Reading mutations in a minibinder against a fungal SMP-30-like protein

The starting design is a helical minibinder of 79 residues, resting against several strands and loops of its target, an SMP-30/Gluconolactonase/LRE-like region domain-containing protein from sordariomyceta. Every structure and every change in binding here is computed from a model, not measured.

Target sequence: MASQQWKVDEPWLDLKCALGEGPFYEKETNSLRLVDIKKKHVHTVSISDNGDGSSLKTIQLDVCPTVTADIEGVDPQDRILLGVKHGLAVLDRQAGTYKMLAPFNAQENNERIRSNDGAADPHGKFWLGTMTDFGLGEFQPEGFLARFDSSRAKEEVLTDLVIPNGLGWSPDKKTMYFTHSKTREVFAFDYSLETGAVSNKRLWYRHEGPGEPDGFRVDVEGNVWHAIYGESSVIKINPQGKVIGSITLPTRNITCVQFVGTELFITSAADAEGDETSQKYGGGVFKVDVGIAGLELFKFKL

Starting binder: MSKEGLEFWIELLKDFYADLKETYDYAKKYGKEAALKKFPMSPPQYDSMSLEEYLAALARHIASKKQDIEETIEKLKKA

In silico complex, binder last:
Amino acid sequence: MASQQWKVDEPWLDLKCALGEGPFYEKETNSLRLVDIKKKHVHTVSISDNGDGSSLKTIQLDVCPTVTADIEGVDPQDRILLGVKHGLAVLDRQAGTYKMLAPFNAQENNERIRSNDGAADPHGKFWLGTMTDFGLGEFQPEGFLARFDSSRAKEEVLTDLVIPNGLGWSPDKKTMYFTHSKTREVFAFDYSLETGAVSNKRLWYRHEGPGEPDGFRVDVEGNVWHAIYGESSVIKINPQGKVIGSITLPTRNITCVQFVGTELFITSAADAEGDETSQKYGGGVFKVDVGIAGLELFKFKL
Amino acid sequence: MSKEGLEFWIELLKDFYADLKETYDYAKKYGKEAALKKFPMSPPQYDSMSLEEYLAALARHIASKKQDIEETIEKLKKA
């Protein structure tokens, strides 16, 4: 039985991100929002862009943004949730400034830690992973996976993490998936929609390598479309944890994906160590029609 | 939003408003380039604006935040 295969040879938008991440579809404006963590950018680009970037708008920040989400009852063209070094912030997109909403620490900030990937859950809470910050040598098991509730209270759900990354839920919302990139493991949890509680952590998928699973999205059939950093690929994993397809990209450092209709938009990071093509196209945004739609993302309830 | 959420949101909006007023006052006194250096976060269109256009944009944002604060206060009264 043949596995599904796609190939993308050139970027849709040759954006040259240092570390492109957090792709998010803005349905009301038909645009793609994403961050460049290292350049400290929040990018917005029309889905109908011809690939020349004429629709690209970039907010320059003085902090590394890692992920965004919409806030229930708030116009996202005005304000969105933003993961930053010391916790959650609110970005005012019109003025290009941000304010802290909820810090990781009530008193003294931990300068070794930064945020990484995150997501709003079906219960309206926001999950955010943390890891060793840039420029501090080898990554240490000092990160955690936190969850913030509507009172802006933080709970550390998992600790001793090295590179926490993608989060997502099954179509019926009874399973939460979580990726730990360093160990190349994707875990599944039972998820209670009524309480937001997780239980029964189990290994769902382990990637053989050499790349590390980064971000992912879930489609309407419950397949996980997982970016594999350092392996020029996105893999399609069915609900039973079996790989049933792959997308081959022209650059190694694939970071995350986002559905727009039946198209999958794919973010990447720069690749100074790759071959000529990987260096050329690193940090680009790619797209391909995969023939299936993704699940709608959740909003944070404040 | 909960009542507690609305109370927090009002204070957050006031903080945004205060920052905009500070930026406006600084730009009026020292010019756009000085303001962008002191307050380096910016939306993309500011780079191409004249000082007059920049001040007008900041004034519109200030007015918008004041309106947002007033609307959120009204929501809180009903919560």

The binder's first helix lays F8, W9, L12, L13 and F16 across the target around V74, R79, V90, K99 and L101, and binder D19 forms a salt bridge with target K99. Binder residues 41 to 44 run past target T58, Q60 and A95. From the fourth helix, H61 hydrogen-bonds to the backbone of target Q94, while K65 and D68 pair with target D92 and R79, respectively. Each mutant is made from, and compared with, the best design so far, which we call the parent sequence.

Do L12K and P43S together leave binding intact?

Prediction: No, they impair it severely. In the parent, L12 lies against target V90 and K99, and P43 against target A95 and G96. The mutant cannot be placed on the target reliably, so its contacts are unknown. A lysine beside K99 may be repelled, and serine may loosen a loop that proline stiffens, but we cannot apportion the blame. Neither mutation is kept.

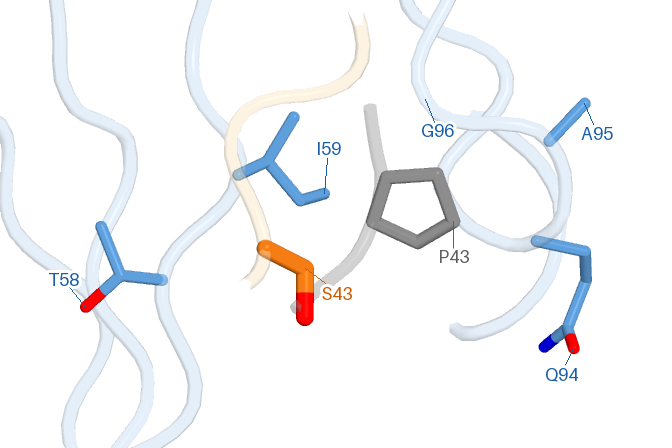
P43S near target A95 and G96, with the mutant overlaid on the parent's pose, the old side chain in gray, the new in orange and target residues in blue. The close-ups each come from a single predicted structure, whose polar contacts are dashed; the text goes by what most predictions agree on, which may be fewer bonds.

Determine whether binding rises after F8M.

Prediction: No, it falls. F8, in the first helix, rests on target L101 and R152. Methionine keeps both and also reaches L302, so the contacts alone do not explain the loss. Perhaps a flat, rigid ring suits the leucine and the face of the arginine better than a flexible chain does. F8 stays.

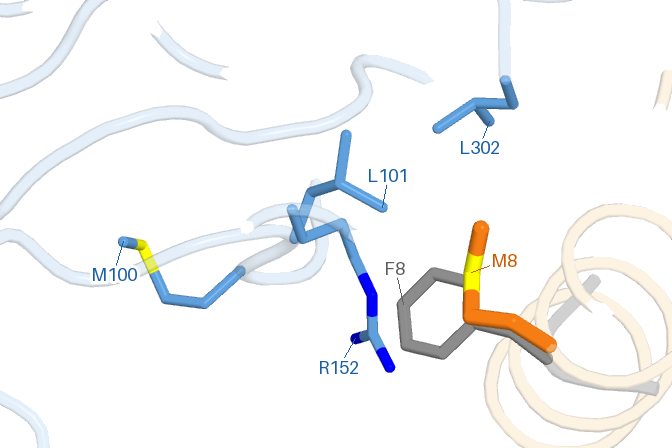
F8M among target L101, R152 and L302.

Suppose H61Y and D68R were present. Would this design become a poorer binder?

Prediction: Yes, a much poorer one. Tyrosine still touches target Q94 but loses histidine's hydrogen bond and its contact with A95. At 68, a salt bridge with target R79 gives way to two positive charges side by side. New interactions elsewhere, including a salt bridge from binder K65 to target D78, do not compensate. The charge reversal is a natural suspect, though either mutation could contribute, and both are dropped.

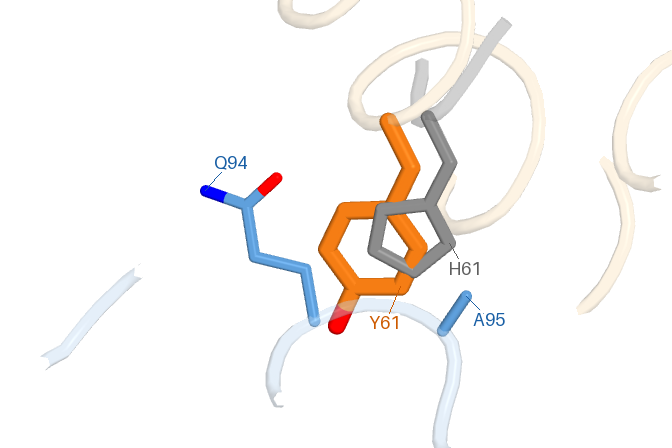
H61Y beside target Q94 and A95.

A quick check on K65M: gain, loss, or wash?

Prediction: Gain. On the fourth helix, K65 pairs with target D92 but also sits near the positive R79. Methionine is uncharged and only grazes them. Meanwhile, binder H61 moves its hydrogen bond from the Q94 backbone to D92. Relief from the repulsion seems to outweigh the lost salt bridge, a reminder to judge a charge by all its neighbours. K65M enters the parent sequence.

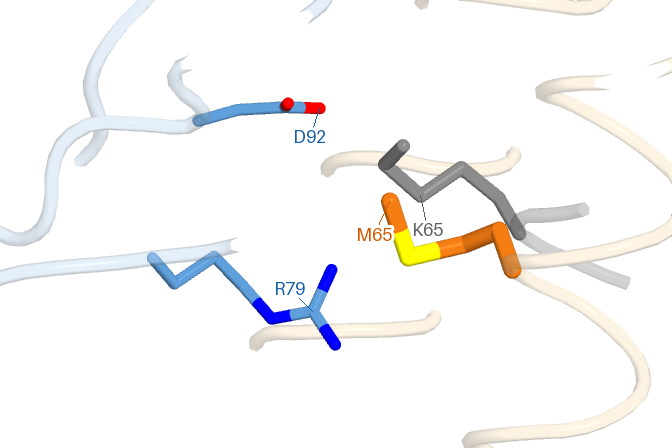
K65M near target R79 and D92.

What consequence do F8Y and D15G have for binding?

Prediction: Binding becomes weaker. Tyrosine keeps the contacts with target L101 and R152 and adds a hydrogen bond to the M100 backbone. Glycine all but gives up the contact that D15 makes with target K99. Removing a negative charge near that lysine and putting a flexible residue inside a helix could both be costly, though the tyrosine is not cleared. The parent stands.

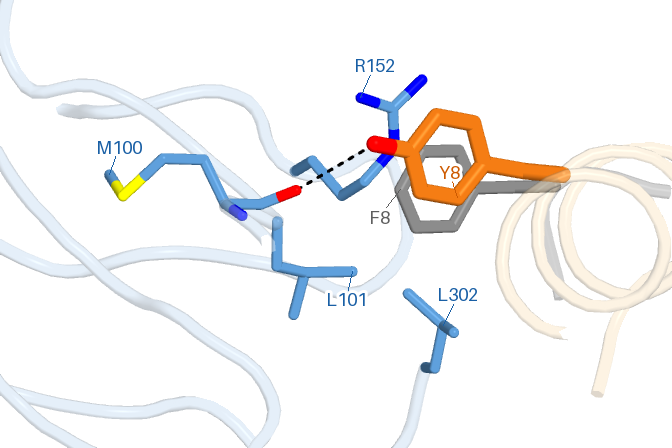
F8Y with target M100, L101 and R152.

Does the pair M1Y and D15W leave binding intact?

Prediction: No, it impairs binding heavily. In the parent, M1 touches target L302 from the binder's tip, and D15 lies against target K99. The model finds no trustworthy arrangement for the mutant, so there are no new contacts to read. This is another loss in which D15 is replaced, which hints that it matters, but each time a second mutation is present. Both are discarded.

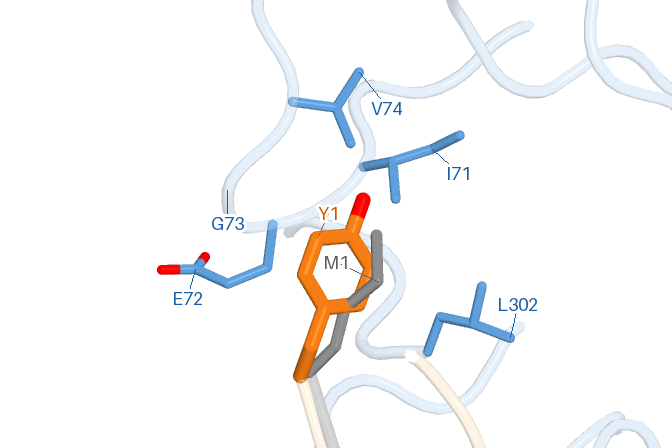
M1Y near target V74 and L302, with the mutant overlaid on the parent's pose.

Determine whether binding rises after L12S and P44N.

Prediction: No, it stays about flat. Serine gives up leucine's contacts with target V90 and K99. At 44, in the third helix, proline hardly reaches target T58, whereas asparagine lies against it and hydrogen-bonds to its backbone. Proline has no backbone NH to donate, so replacing it opens a new way to meet a strand. A gain there may cancel a loss at 12, or both effects may be small. The parent is unchanged.

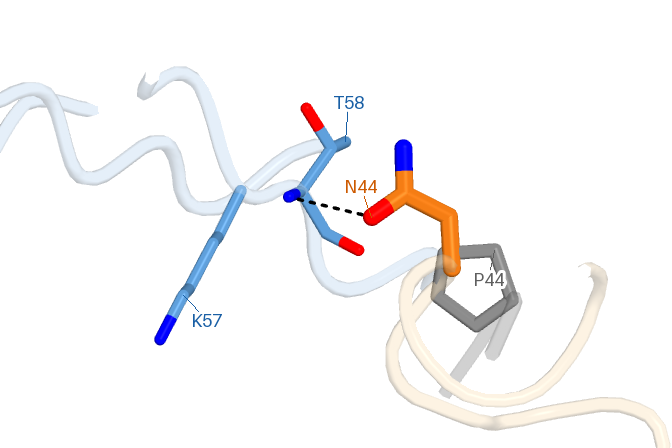
P44N alongside target K57 and T58.

Suppose W9Y and A57V were present. Would binding be poorer?

Prediction: No, it would be better. W9 spreads over target I71, V74, R79, V90 and L302. The smaller tyrosine keeps V74 and L302 and hydrogen-bonds to R79. Position 57, in the fourth helix, makes no lasting contact with the target as either residue, so any effect of valine is presumably indirect. The binder's loop also shifts, with M41 and S42 turning to target A95. The credit cannot be divided, and both mutations are carried forward.

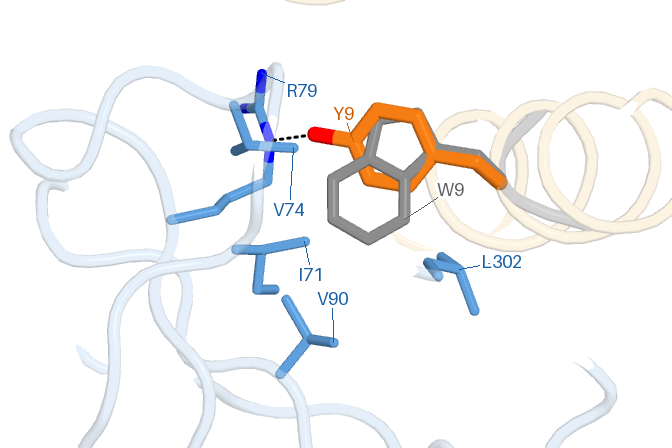
W9Y among target I71, V74, R79, V90 and L302.

Now take F8L with Y9A: gain, loss, or wash?

Prediction: Loss, and a large one. Leucine touches the same target residues as F8 does: L101, R152 and L302. Alanine, however, loses tyrosine's contact with V74 and its hydrogen bond to R79, and scarcely reaches L302. The emptied space at 9 is a likely cause, although F8M suggests that losing the ring at 8 also has a price. Both aromatic residues stay.

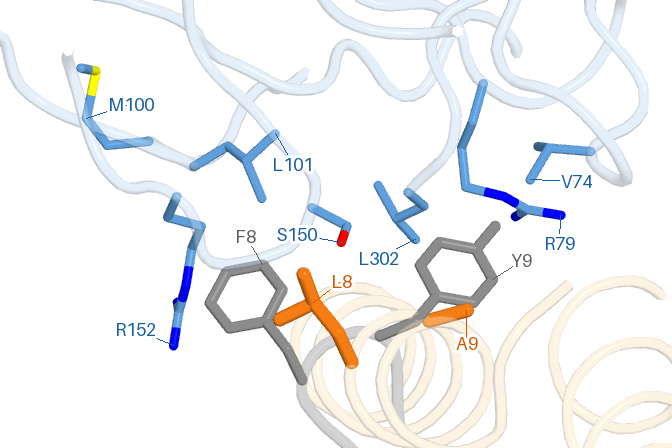
F8L and Y9A facing target V74, R79, L101, R152 and L302.

How does H61R affect binding to the target?

Prediction: Binding becomes weaker. H61 hydrogen-bonds to target D92 and rests against Q94 and A95. We might expect arginine to pair with the aspartate, but it keeps only the Q94 contact, and the binder's loop lets go of A95 too. Like tyrosine earlier, it fails to reproduce histidine's hydrogen bond, which suggests that this spot suits a compact polar side chain. H61 is retained.

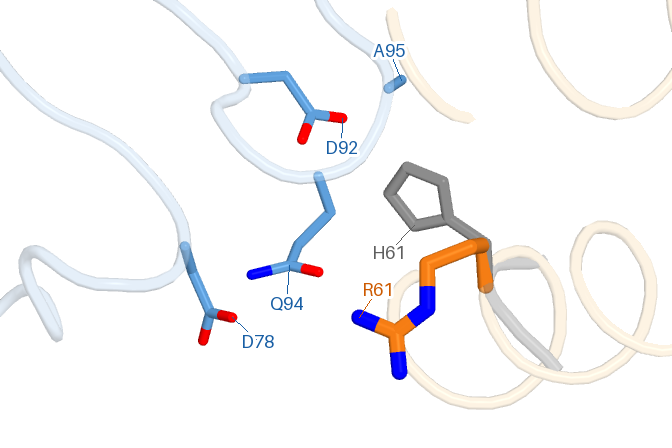
H61R near target D92, Q94 and A95.

Do Y9W and L20I leave binding intact?

Prediction: No, they impair it. Tryptophan regains its broad footprint, including target I71 and V90, but loses the hydrogen bond to R79. Binder M41, S42 and H61 also lose touch with target A95. Position 20, in the first helix, only brushes A95 with either side chain. Since V57 is still present, this points to tyrosine as a contributor to the earlier gain, although L20I clouds the comparison. Neither mutation is adopted.

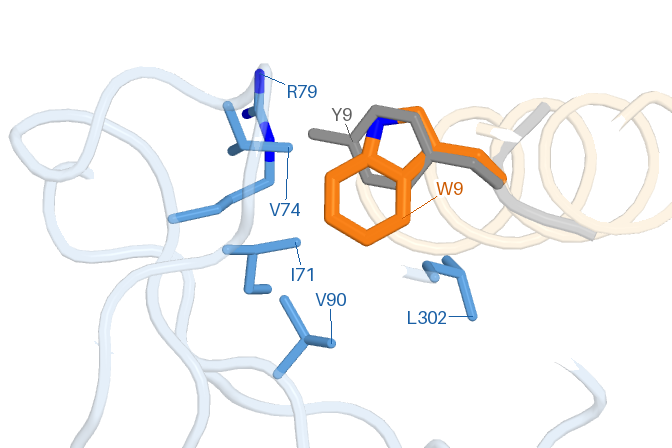
Y9W among target I71, V74, R79, V90 and L302.

Determine whether binding rises after L20I and M41L.

Prediction: No, it stays roughly level. I20 remains at the margin, now just grazing target D92. In the loop, M41 touches target A95, whereas leucine settles against L61, D62 and Y98, apparently trading one resting place for another. That L20I is tolerated here makes tryptophan the likelier cause of the previous loss. We keep the parent.

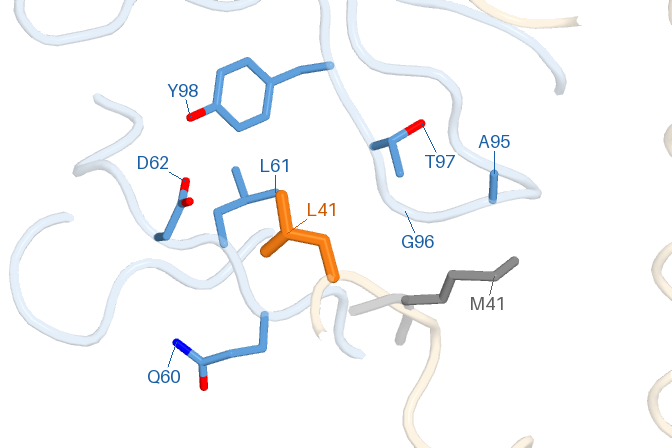
M41L with target L61, D62, A95 and Y98.

Suppose S42K and P44S were present. Would we have a poorer binder?

Prediction: No, a better one. The backbone hydrogen bond from position 42 moves from target A95 to Q60. Where P44 makes no lasting contact, serine lies against target T58 and hydrogen-bonds to its backbone, and binder M41 returns to target L61 and D62. This stretch now follows the edge of a target strand, plausibly helped by the backbone NH at 44, as with P44N. The lysine's contact is through its backbone, so its charge has no evident role. Neither mutation is tested alone, and both join the parent sequence.

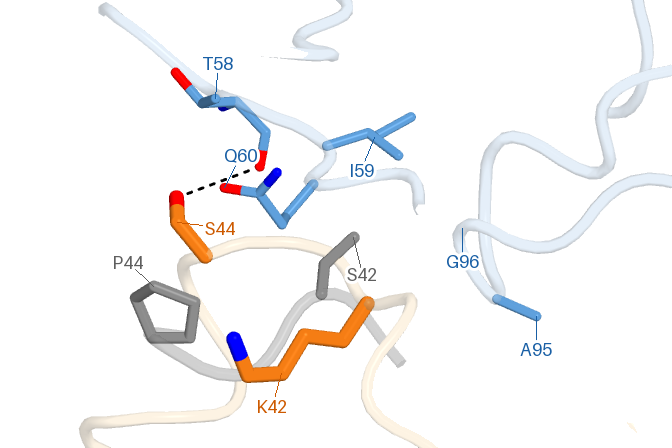
S42K and P44S along target T58, I59 and Q60.

And Y9F with S44N: gain, loss, or wash?

Prediction: Wash. Phenylalanine keeps target V74 and L302 but cannot hydrogen-bond to R79. Asparagine keeps the backbone-to-backbone bond with target T58 but loses serine's additional bond there. Unless the effects offset each other, ring size at 9 and backbone pairing at 44 seem to matter more than either hydroxyl. That also makes fit a likelier reason than the hydrogen bond for tyrosine's apparent advantage over tryptophan. The parent is retained.

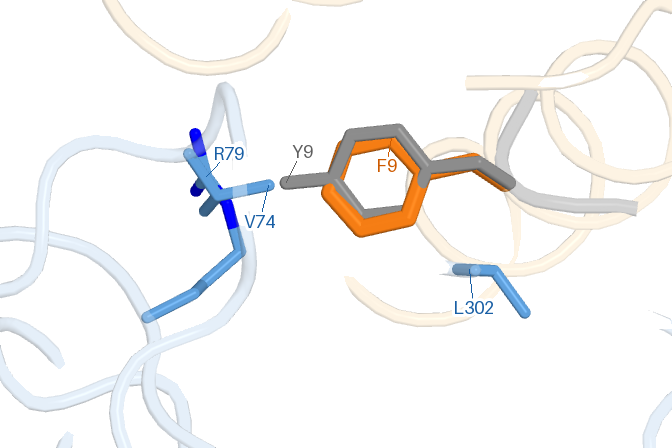
Y9F beside target V74, R79 and L302.

The best design overall carries W9Y, S42K, P44S, A57V and K65M. It is predicted to bind far better than the starting design, and the model is confident of its interface.

Final binder: MSKEGLEFYIELLKDFYADLKETYDYAKKYGKEAALKKFPMKPSQYDSMSLEEYLAVLARHIASMKQDIEETIEKLKKA

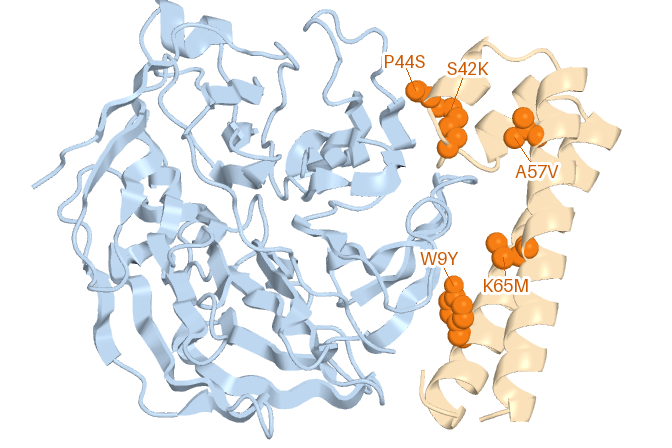
The final complex, with the target in pale blue, the binder in pale orange and side chains that differ from the start as orange spheres.

What, then, does this target want? On the first helix, the predictions favor phenylalanine at 8 against target L101 and R152, and tyrosine or phenylalanine at 9 against V74 and L302. The best design also keeps L12 and F16 over target V90, and D15 and D19 beside K99, though none of these is tested alone. Further along, the predictions favor methionine or leucine at 41, and serine or asparagine at 44, whose backbone can pair with target T58 while that of 42 pairs with Q60. On the fourth helix they favor histidine at 61, uncharged methionine at 65 and, less certainly, aspartate at 68 facing target R79.

The predictions argue against positive charge near target R79 and against lengthening the side chain at 61. With less certainty, because these mutations come in pairs, they also discourage lysine at 12, serine at 43, replacing D15, and either alanine or tryptophan at 9.